The target was a YdhG-like domain-containing protein, of which the sequence used here may represent a single domain.

Target sequence: MRKVILESDPDLTEEWKWNSAVWTRSGLVCSAGAFKDHVKVNFFNGASLEDPKGLFNAGLDAKKTRAIDFSERDNIDGSALKDLVRAAVAHNLSAGKKK

The binder was an antibody Fv, with residues numbered sequentially along each chain.

Starting design: VH: EVQLVESGGDLVKPGGSLKLSCAASGFTFSEYWMSWVRQTPDKRLEWVATIEQDGDETYYPDSVKGRFTISRDNAKNTLYLQMSSLKSEDSAMYYCARGSPFHAYTLEYWGQGTLVTVSA VL: DIVMTQSPSSLTVTAGEKVTMSCTSSQSLYYLLFEKNGLTWYQQKPGQPPKVLIYWASKRESGVPDRFTGSGSGTDFTLTISSVQAEDLAVYYCQNVKTDSLTFGGGTKLELK

Predicted complex (target, then binder):
């Protein structure tokens, strides 16, 4: 999971804060936190992203964020995860150009 | 710099109501989860309420559920706590606290607090 | 809920001494996937609100002096101040981050002679 996210974009910055792994590029991209017996990957602007593979399964009522909630034993589609991370980066870069 | 300024604390009688406000500045308020945490006279810290960035989700401990309502106005950069059916156990310093963009499990910045006293 | 227990309730020391305080949780706070513990330490100086000192049981917040060290794993955690300074007079709280409920320890009050 962490390796897949880092491979998505070489310019991602990783921080370990708020008891989470936080990834940024031109703004917040996503974070991963453990939650009881499962892991949650939160996308800050997830509601603005195309999710053609249907990875988002939590926070679906939120106006801005989306999440992928899975157990530690689940396999995540790494290619689909990379696509979401890249879409989130692209969203941040396009928002930075608006002014 | 991040600033959180609470107001509205007062002396109230049991069964009364009070609305607290927290004015936020120095950051993009709408990007952060926010919480209220109170400090009782014995210096214990007690979580009171949490609200998501858009206000869509709110969370409360059983001790205040049904009596307290957290809300926010992102256009005014203001967090609120509506308190009703107040009890002497609710007497505390009430802090407004900023969580993270992803959750409020860690409260990074706190205001100076506003004092609520519930006494007959 | 996870119960957080801190000891001692208070400490009195001389400036320059090493101080150690304990926080224990009723359930393990360790996350195997991250190889880290979900525990936050807060410092509250007199007349001030609490502030974060340490994330992930051991990661210092930006601007926190390196004399503050968080350690421990699972259910047993320690905050150590290697050489206490006058400005460290405060109450120290631990908090678990493994549940939706924000639960705090009862605090350890640090006083200087």
């Amino acid at each position: 999971m962490r390796k897949v996210i880092l491979e998505s974009d070489p310019d991602l910055t990783e921080e370990w804060k708020w008891n989470s792994a936080v990834w940024t590029r031109s703004g917040l991209v996503c974070s991963a936190g453990a939650f009881k017996d499962h892991v949650k990957v939160n996308f800050f602007n997830g509601a603005s992203l195309e999710d053609p593979k249907g990875l988002f399964n939590a926070g679906l009522d939120a106006k801005k964020t989306r999440a992928i909630d899975f157990s530690e034993r689940d396999n995540i589609d790494g290619s689909a995860l990379k696509d979401l991370v890249r879409a989130a980066v692209a969203h941040n870069l396009s928002a930075g150009k608006k002014k | 710099e991040v600033q959180l300024v609470e107001s509205g604390g007062d002396l109230v009688k049991p069964g009364g109501s009070l609305k607290l406000s927290c004015a936020a500045s120095g950051f993009t308020f709408s990007e952060y989860w926010m919480s209220w945490v109170r400090q009782t006279p014995d210096k214990r810290l007690e979580w009171v309420a949490t609200i998501e960035q858009d206000g869509d989700e709110t969370y409360y401990p059983d001790s205040v559920k049904g009596r307290f309502t957290i809300s926010r106005d992102n256009a005014k950069n203001t967090l609120y706590l509506q308190m009703s059916s107040l009890k002497s156990e609710d007497s505390a310093m009430y802090y407004c606290a900023r969580g993270s963009p992803f959750h409020a499990y860690t409260l990074e910045y706190w205001g100076q607090g506003t004092l609520v006293t519930v006494s007959a | 809920d996870i119960v957080m227990t801190q000891s001692p309730s208070s400490l009195t020391v001389t400036a320059g001494e090493k101080v150690t305080m304990s926080c224990t949780s009723s359930q393990s706070l360790y996350y195997l996937l991250f190889e880290k513990n979900g525990l936050t330490w807060y410092q509250q100086k007199p007349g001030q609100p609490p502030k974060v000192l340490i994330y992930w049981a051991s990661k210092r917040e930006s601007g926190v002096p390196d004399r503050f060290t968080g350690s421990g794993s699972g259910t047993d955690f320690t905050l150590t101040i290697s050489s206490v300074q006058a400005e460290d007079l405060a109450v120290y709280y631990c908090q678990n981050v493994k549940t939706d409920s924000l639960t705090f320890g009862g605090g350890t009050k640090l006083e200087l002679k």

The site lay mainly on the target's strands and adjoining loops, including W16 to S20, S31 to K40 and F70 to E72. All structures and binding effects described here were predicted by computation, and none was measured. The starting design, which could not be placed reliably on the target, served as the first running best.

## Variant 1: CDR-H3 and CDR-L1

With heavy-chain F102Y + light-chain K36F, the modelled interface deteriorated. The swaps added a hydroxyl to CDR-H3 and replaced a charge in CDR-L1 with a ring, but the binding position remained uncertain, so no contact explained the decline.

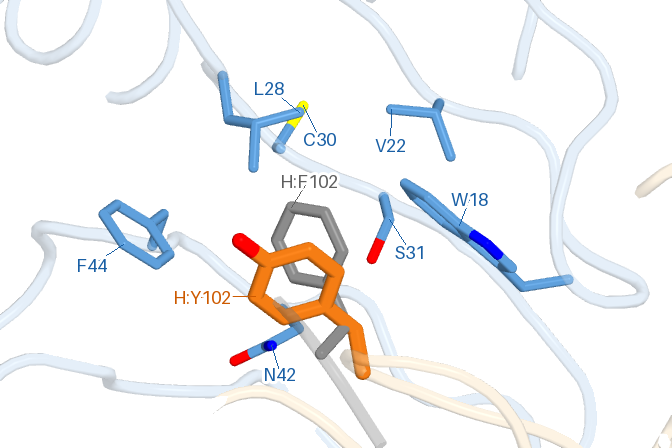
Heavy-chain F102Y is shown with target W18, V22, S31 and F44, with the old side chain gray, the new one orange and target residues blue. Dashes in these pictures mark polar contacts in a single prediction; the discussion ignores those that don't recur across predictions.

## Variant 2: CDR-L1 and the framework

Light-chain Y31I + Y55Q also made the modelled interface deteriorate. Aromatic rings were removed from CDR-L1 and the framework, though without a dependable pose their roles could not be judged.

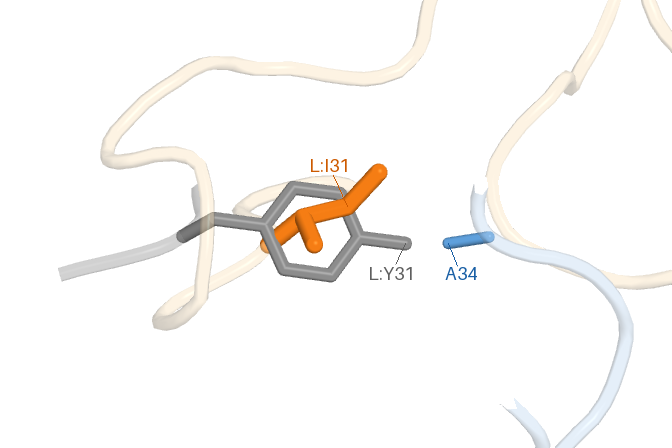
Light-chain Y31I is shown with target A34, the old binder laid onto the new pose.

## Variant 3: CDR-L1 and CDR-L2

The modelled interface deteriorated under light-chain L33F + F34I + K59R. These swaps reshaped neighbouring hydrophobic side chains in CDR-L1 and kept a positive charge in CDR-L2. Placement was still unresolved, and the starting design remained the running best.

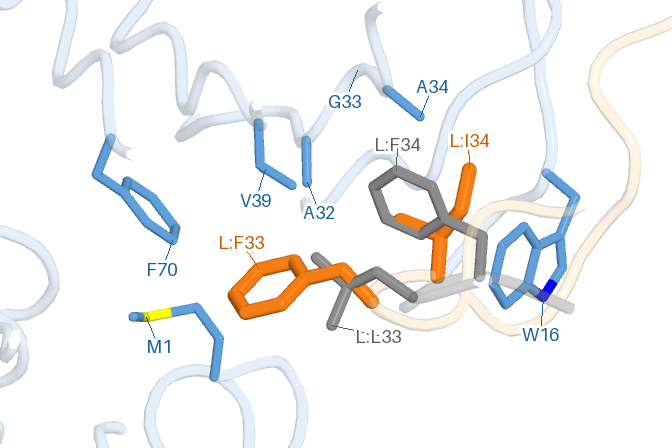
Light-chain F34I and L33F are shown with target M1, W16, V39 and F70.

## Variant 4: CDR-H3 and CDR-L3

Heavy-chain S100N + Y105D + light-chain S101D improved the modelled interface and became the running best. A credible pose emerged. In CDR-H3, heavy-chain N100 hydrogen-bonded to the backbone of target K17 and lay against W18, while heavy-chain D105 bonded to both backbone and side chains of target N19 and S20. Light-chain D101, in CDR-L3, rested against target K36. Short polar side chains plausibly suited the exposed hydrogen-bonding groups of this stretch, although no swap could be credited individually.

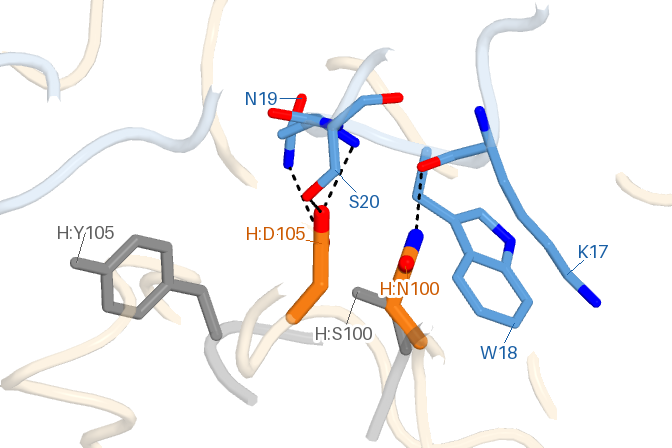
Heavy-chain Y105D and S100N are shown with target K17 to S20, the old binder laid onto the new pose.

## Variant 5: CDR-H3 and the framework

The modelled interface improved with heavy-chain H103F + light-chain Y55W, and both were carried forward. Heavy-chain F103 gave up the histidine's hydrogen bonds to target S31 and G33, but kept its packing along S31 to G33 and reached F35, K40 and N42. In the framework, light-chain W55 added target N19 to the tyrosine's contact with W18. Broader nonpolar contact may have outweighed the lost bonds, which, as the pose shifted, included the backbone bonds made by heavy-chain N100 and D105.

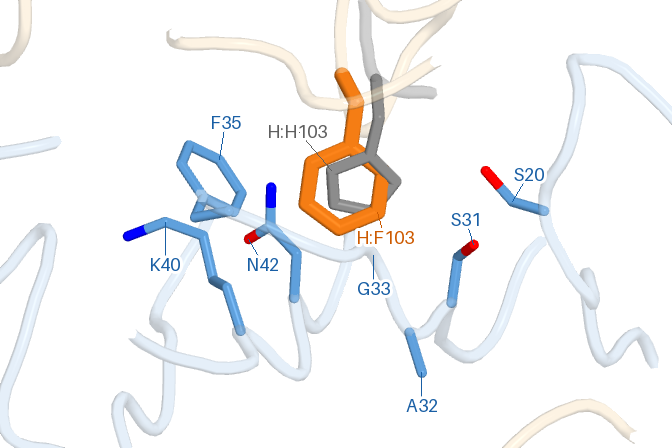
Heavy-chain H103F is shown with target S31 to G33, F35, K40 and N42.

## Variant 6: CDR-H3 and CDR-L3

Heavy-chain D105Y + light-chain D100T caused the modelled interface to deteriorate sharply. No reliable pose survived. Heavy-chain D105 had only grazed target W18 to S20, whereas light-chain D100 had lain against target F35 and K36 and bonded to the K36 backbone, despite the like charge of nearby D37. Either the added bulk or the loss of that bond could have been responsible.

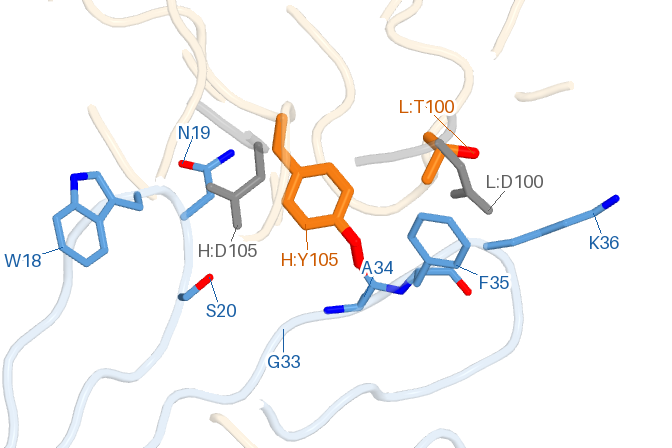
Heavy-chain D105Y and light-chain D100T are shown with target W18 to S20 and G33 to K36.

## Variant 7: CDR-L2

After light-chain W56M + K59W, the modelled interface deteriorated severely. The Fv again lacked a settled position. Light-chain W56 had packed against target W16 and N19, while light-chain K59 had merely brushed W16. A flexible methionine may have been a poor substitute for the flat indole, but the new tryptophan could also have interfered.

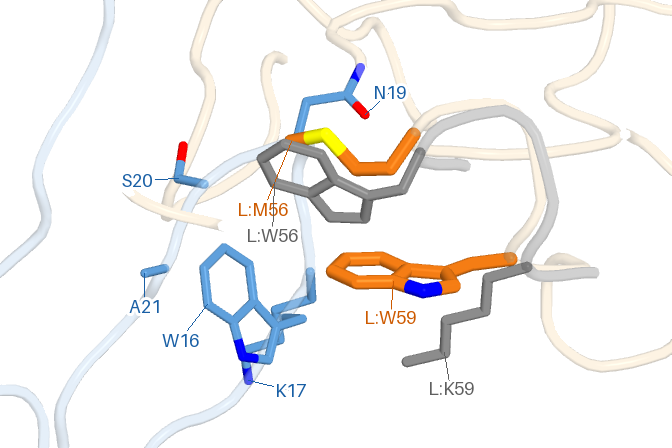
Light-chain W56M and K59W are shown with target W16, K17 and N19, the variant laid onto the earlier design's pose.

## Variant 8: CDR-H2 and CDR-H3

The modelled interface deteriorated with heavy-chain D56R + F102P + D105W. In CDR-H2, heavy-chain R56 turned a like-charge encounter with target D61 into a salt bridge, and heavy-chain W105 reached target N19, A34 and F35. Heavy-chain F102, however, had covered target W18, L28 to S31, N42 and F44, and proline retained only N42 and F44. Proline, which lacks an amide hydrogen, also lost the backbone bond to target N42. These losses probably outweighed the gains.

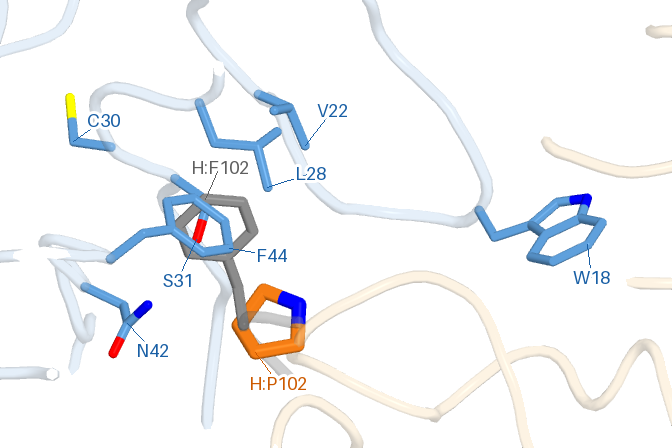
Heavy-chain F102P is shown with target W18, L28, S31, N42 and F44.

## Variant 9: CDR-L3

Light-chain D101S left the modelled interface essentially unchanged. Serine made only glancing contact with target K36, against which the aspartate had packed. This reversal suggested that the aspartate contributed little here, though the running best retained it.

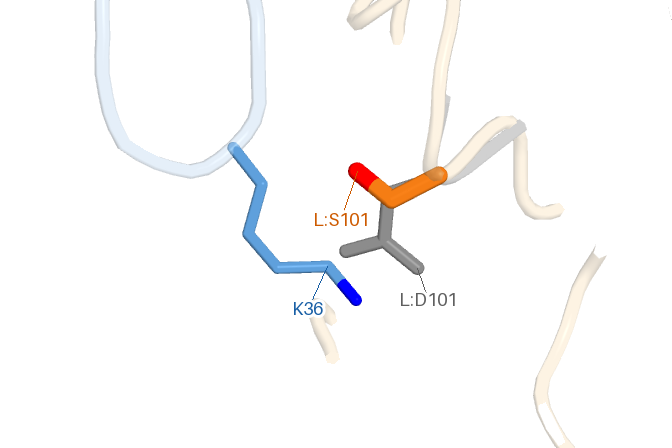
Light-chain D101S is shown with target K36.

## Variant 10: CDR-H3 and CDR-L1

With heavy-chain F103Y + T106S + light-chain K36M, the modelled interface deteriorated. Heavy-chain Y103 gained hydrogen bonds to target N42 and the K40 backbone, but no longer packed against S31 or N42. Heavy-chain S106 bonded to the backbone of target W18, where threonine had bonded to N19. Light-chain M36 touched target W16, as lysine had. The new bonds may not have repaid the cost of burying a hydroxyl, but the contacts gave no clear cause.

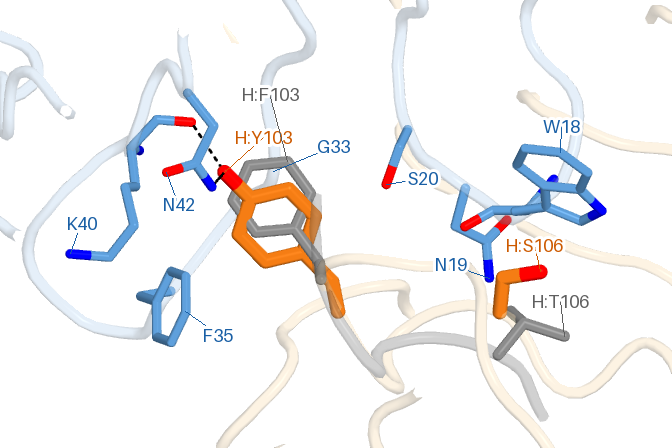
Heavy-chain F103Y and T106S are shown with target W18, N19, K40 and N42.

## Variant 11: CDR-H3 and CDR-L1

Heavy-chain F102Y + light-chain F34L + K36F improved the modelled interface, giving a new running best. The pose shifted, and heavy-chain Y102 covered a smaller patch than phenylalanine had, at target V22, S31 and F44. Light-chain L34 kept target W16 and exchanged G33 for A34 and V39, while light-chain F36 added target N19 to its W16 contact. Heavy-chain N100 and D105 regained backbone bonds to target K17 and S20. Two of these swaps had fared poorly in variant 1, so their value apparently depended on the surrounding residues.

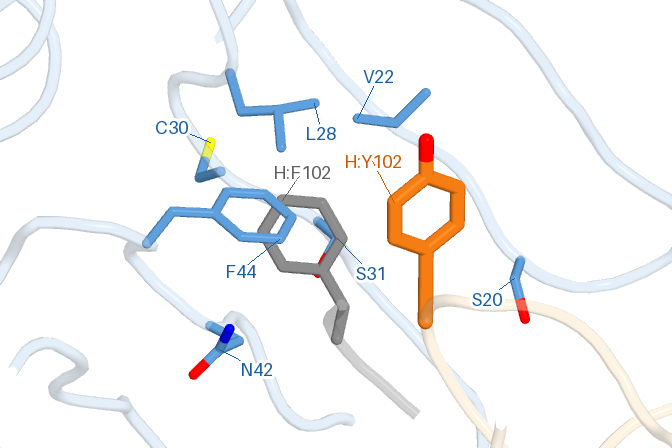
Heavy-chain F102Y is shown with target V22, S31, N42 and F44.

## Variant 12: CDR-H3

Heavy-chain F103D alone made the modelled interface deteriorate drastically. The ring had spanned target S31 to G33, F35, K40 and N42, and without it no trustworthy pose remained. A short, charged side chain presumably could neither cover this surface nor tolerate burial against it, even with a target lysine nearby.

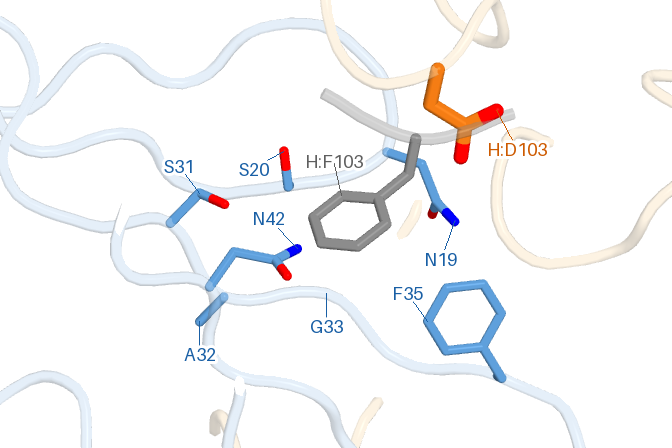
Heavy-chain F103D is shown with target S31 to G33, F35 and N42.

## Variant 13: CDR-L1

The modelled interface improved with light-chain G38P, which joined the running best. Glycine had scarcely reached target N19, whereas proline packed against N19 and A34. Nearby, light-chain L34 moved off target A34 and gained M1 and G33. The proline ring probably filled a small gap and may have stiffened the loop.

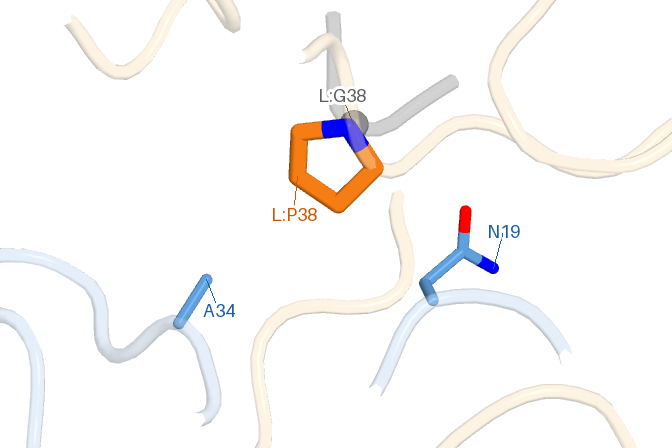
Light-chain G38P is shown with target N19 and A34.

## Variant 14: CDR-L1

Under light-chain L34Y, the modelled interface deteriorated. Tyrosine kept the leucine's contacts with target M1, W16, G33 and V39 and even bonded to the A32 backbone. However, light-chain L33 lost target V39, and light-chain F36 lost target A34. The larger ring may have displaced its neighbours, a cost that new contacts elsewhere did not offset.

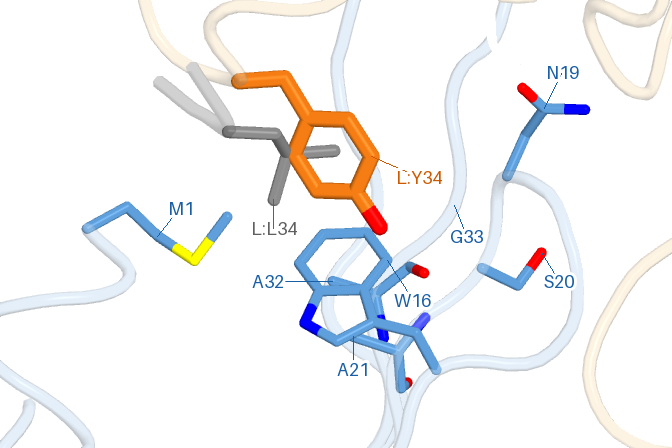
Light-chain L34Y is shown with target M1, W16, A32 and G33.

## Variant 15: CDR-H3, CDR-L1 and CDR-L3

Heavy-chain T106L + light-chain L33K + T99F brought a steep deterioration of the modelled interface. Light-chain L33 had nestled among target M1, V39, F70, E72 and I76. Lysine bonded to the target D74 backbone but lost M1, V39, F70 and the backbone bond to E72, suggesting that charge suited this largely hydrophobic pocket poorly. Heavy-chain L106 could not reproduce threonine's bond to target N19, and light-chain F99 kept only its main-chain bond to target A34. Heavy-chain N100 and D105 also lost bonds, so the damage was probably shared.

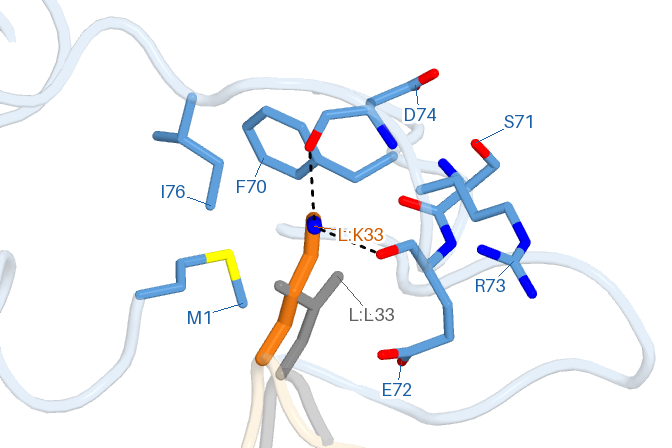
Light-chain L33K is shown with target M1, F70, E72, D74 and I76.

## Variant 16: CDR-H3 and CDR-L1

The modelled interface deteriorated greatly with heavy-chain D105Y + light-chain L32D + F36K. Heavy-chain Y105 bonded to the backbone of target G33 and A34, abandoning the aspartate's bonds to N19 and S20. Light-chain D32 kept its backbone bond to target E72 but placed a like charge beside it. Light-chain K36 retained target W16 while losing N19 and A34. Each change offered a plausible penalty.

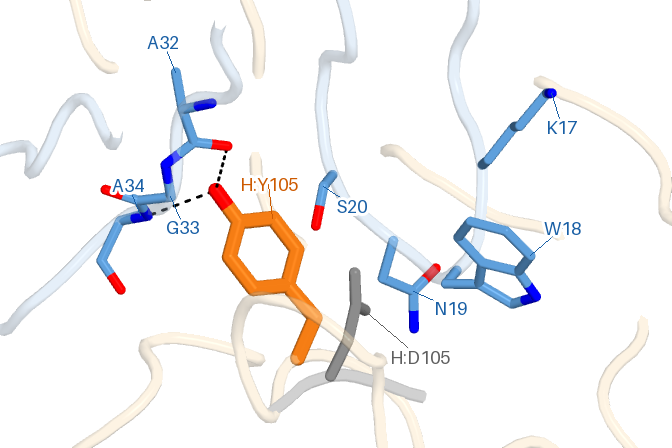
Heavy-chain D105Y is shown with target N19, S20, G33 and A34.

## Variant 17: CDR-H2 and CDR-L1

Heavy-chain Q53P + light-chain L32K improved the modelled interface, and both swaps were kept. Neither residue at heavy-chain 53, in CDR-H2, touched the target consistently, and light-chain K32 made the same backbone bond to target E72 as leucine had. A positive charge near that glutamate, or a stiffer CDR-H2, may have helped, but no salt bridge appeared and the contacts did not explain the gain.

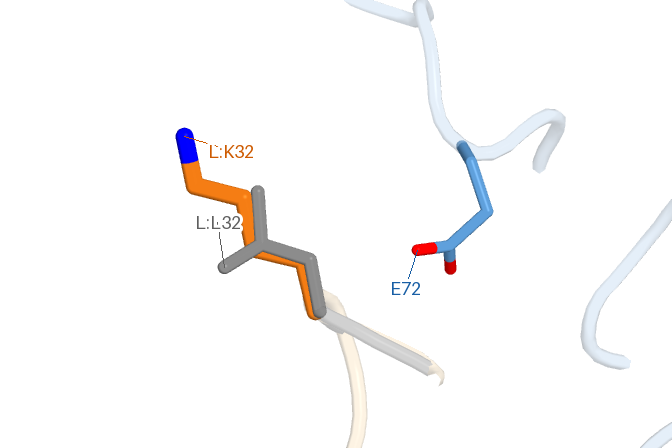
Light-chain L32K is shown with target E72.

## The resulting design

Variant 17 was the best design overall, with a confidently predicted interface that was greatly improved over the start. It carried heavy-chain Q53P + S100N + F102Y + H103F + Y105D and light-chain L32K + F34L + K36F + G38P + Y55W + S101D.

Final design: VH: EVQLVESGGDLVKPGGSLKLSCAASGFTFSEYWMSWVRQTPDKRLEWVATIEPDGDETYYPDSVKGRFTISRDNAKNTLYLQMSSLKSEDSAMYYCARGNPYFADTLEYWGQGTLVTVSA VL: DIVMTQSPSSLTVTAGEKVTMSCTSSQSLYYKLLEFNPLTWYQQKPGQPPKVLIWWASKRESGVPDRFTGSGSGTDFTLTISSVQAEDLAVYYCQNVKTDDLTFGGGTKLELK

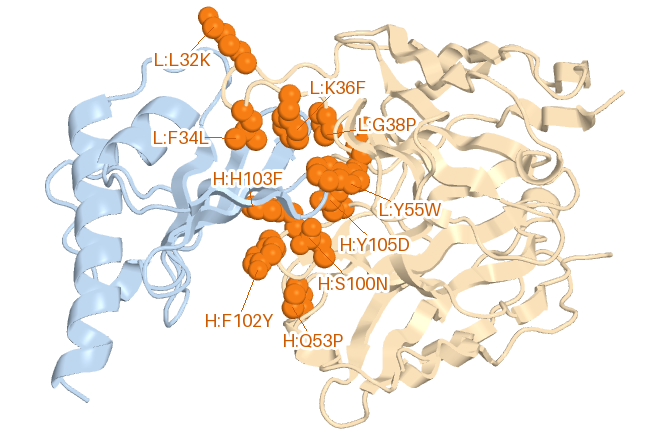
The whole final complex is shown with the target pale blue, the binder pale orange and side chains that differ from the start as orange spheres.

In CDR-H3, the predictions favored phenylalanine at heavy-chain 103, lying across target S31 to G33 and F35, and an aromatic ring at heavy-chain 102, against target V22 and F44. Around target K17 to S20 they favored compact hydrogen-bonding side chains, namely heavy-chain N100, D105 and T106.

In the light chain, they favored leucines at 33 and 34 for the hydrophobic surface around target M1 and V39, and proline at 38 against target N19 and A34. Aromatic rings at light-chain 36, 55 and 56 covered target W16 and its neighbours, while light-chain T99 and D100 held the target backbone at A34 and K36.

The clearest things to avoid, each tested alone, were aspartate at heavy-chain 103 and tyrosine at light-chain 34. Combined swaps also argued, less directly, against bulky rings at heavy-chain 105, proline at heavy-chain 102, lysine at light-chain 33 and an acid beside target E72. An added hydrogen bond or salt bridge did not reliably improve predicted binding when existing packing was lost.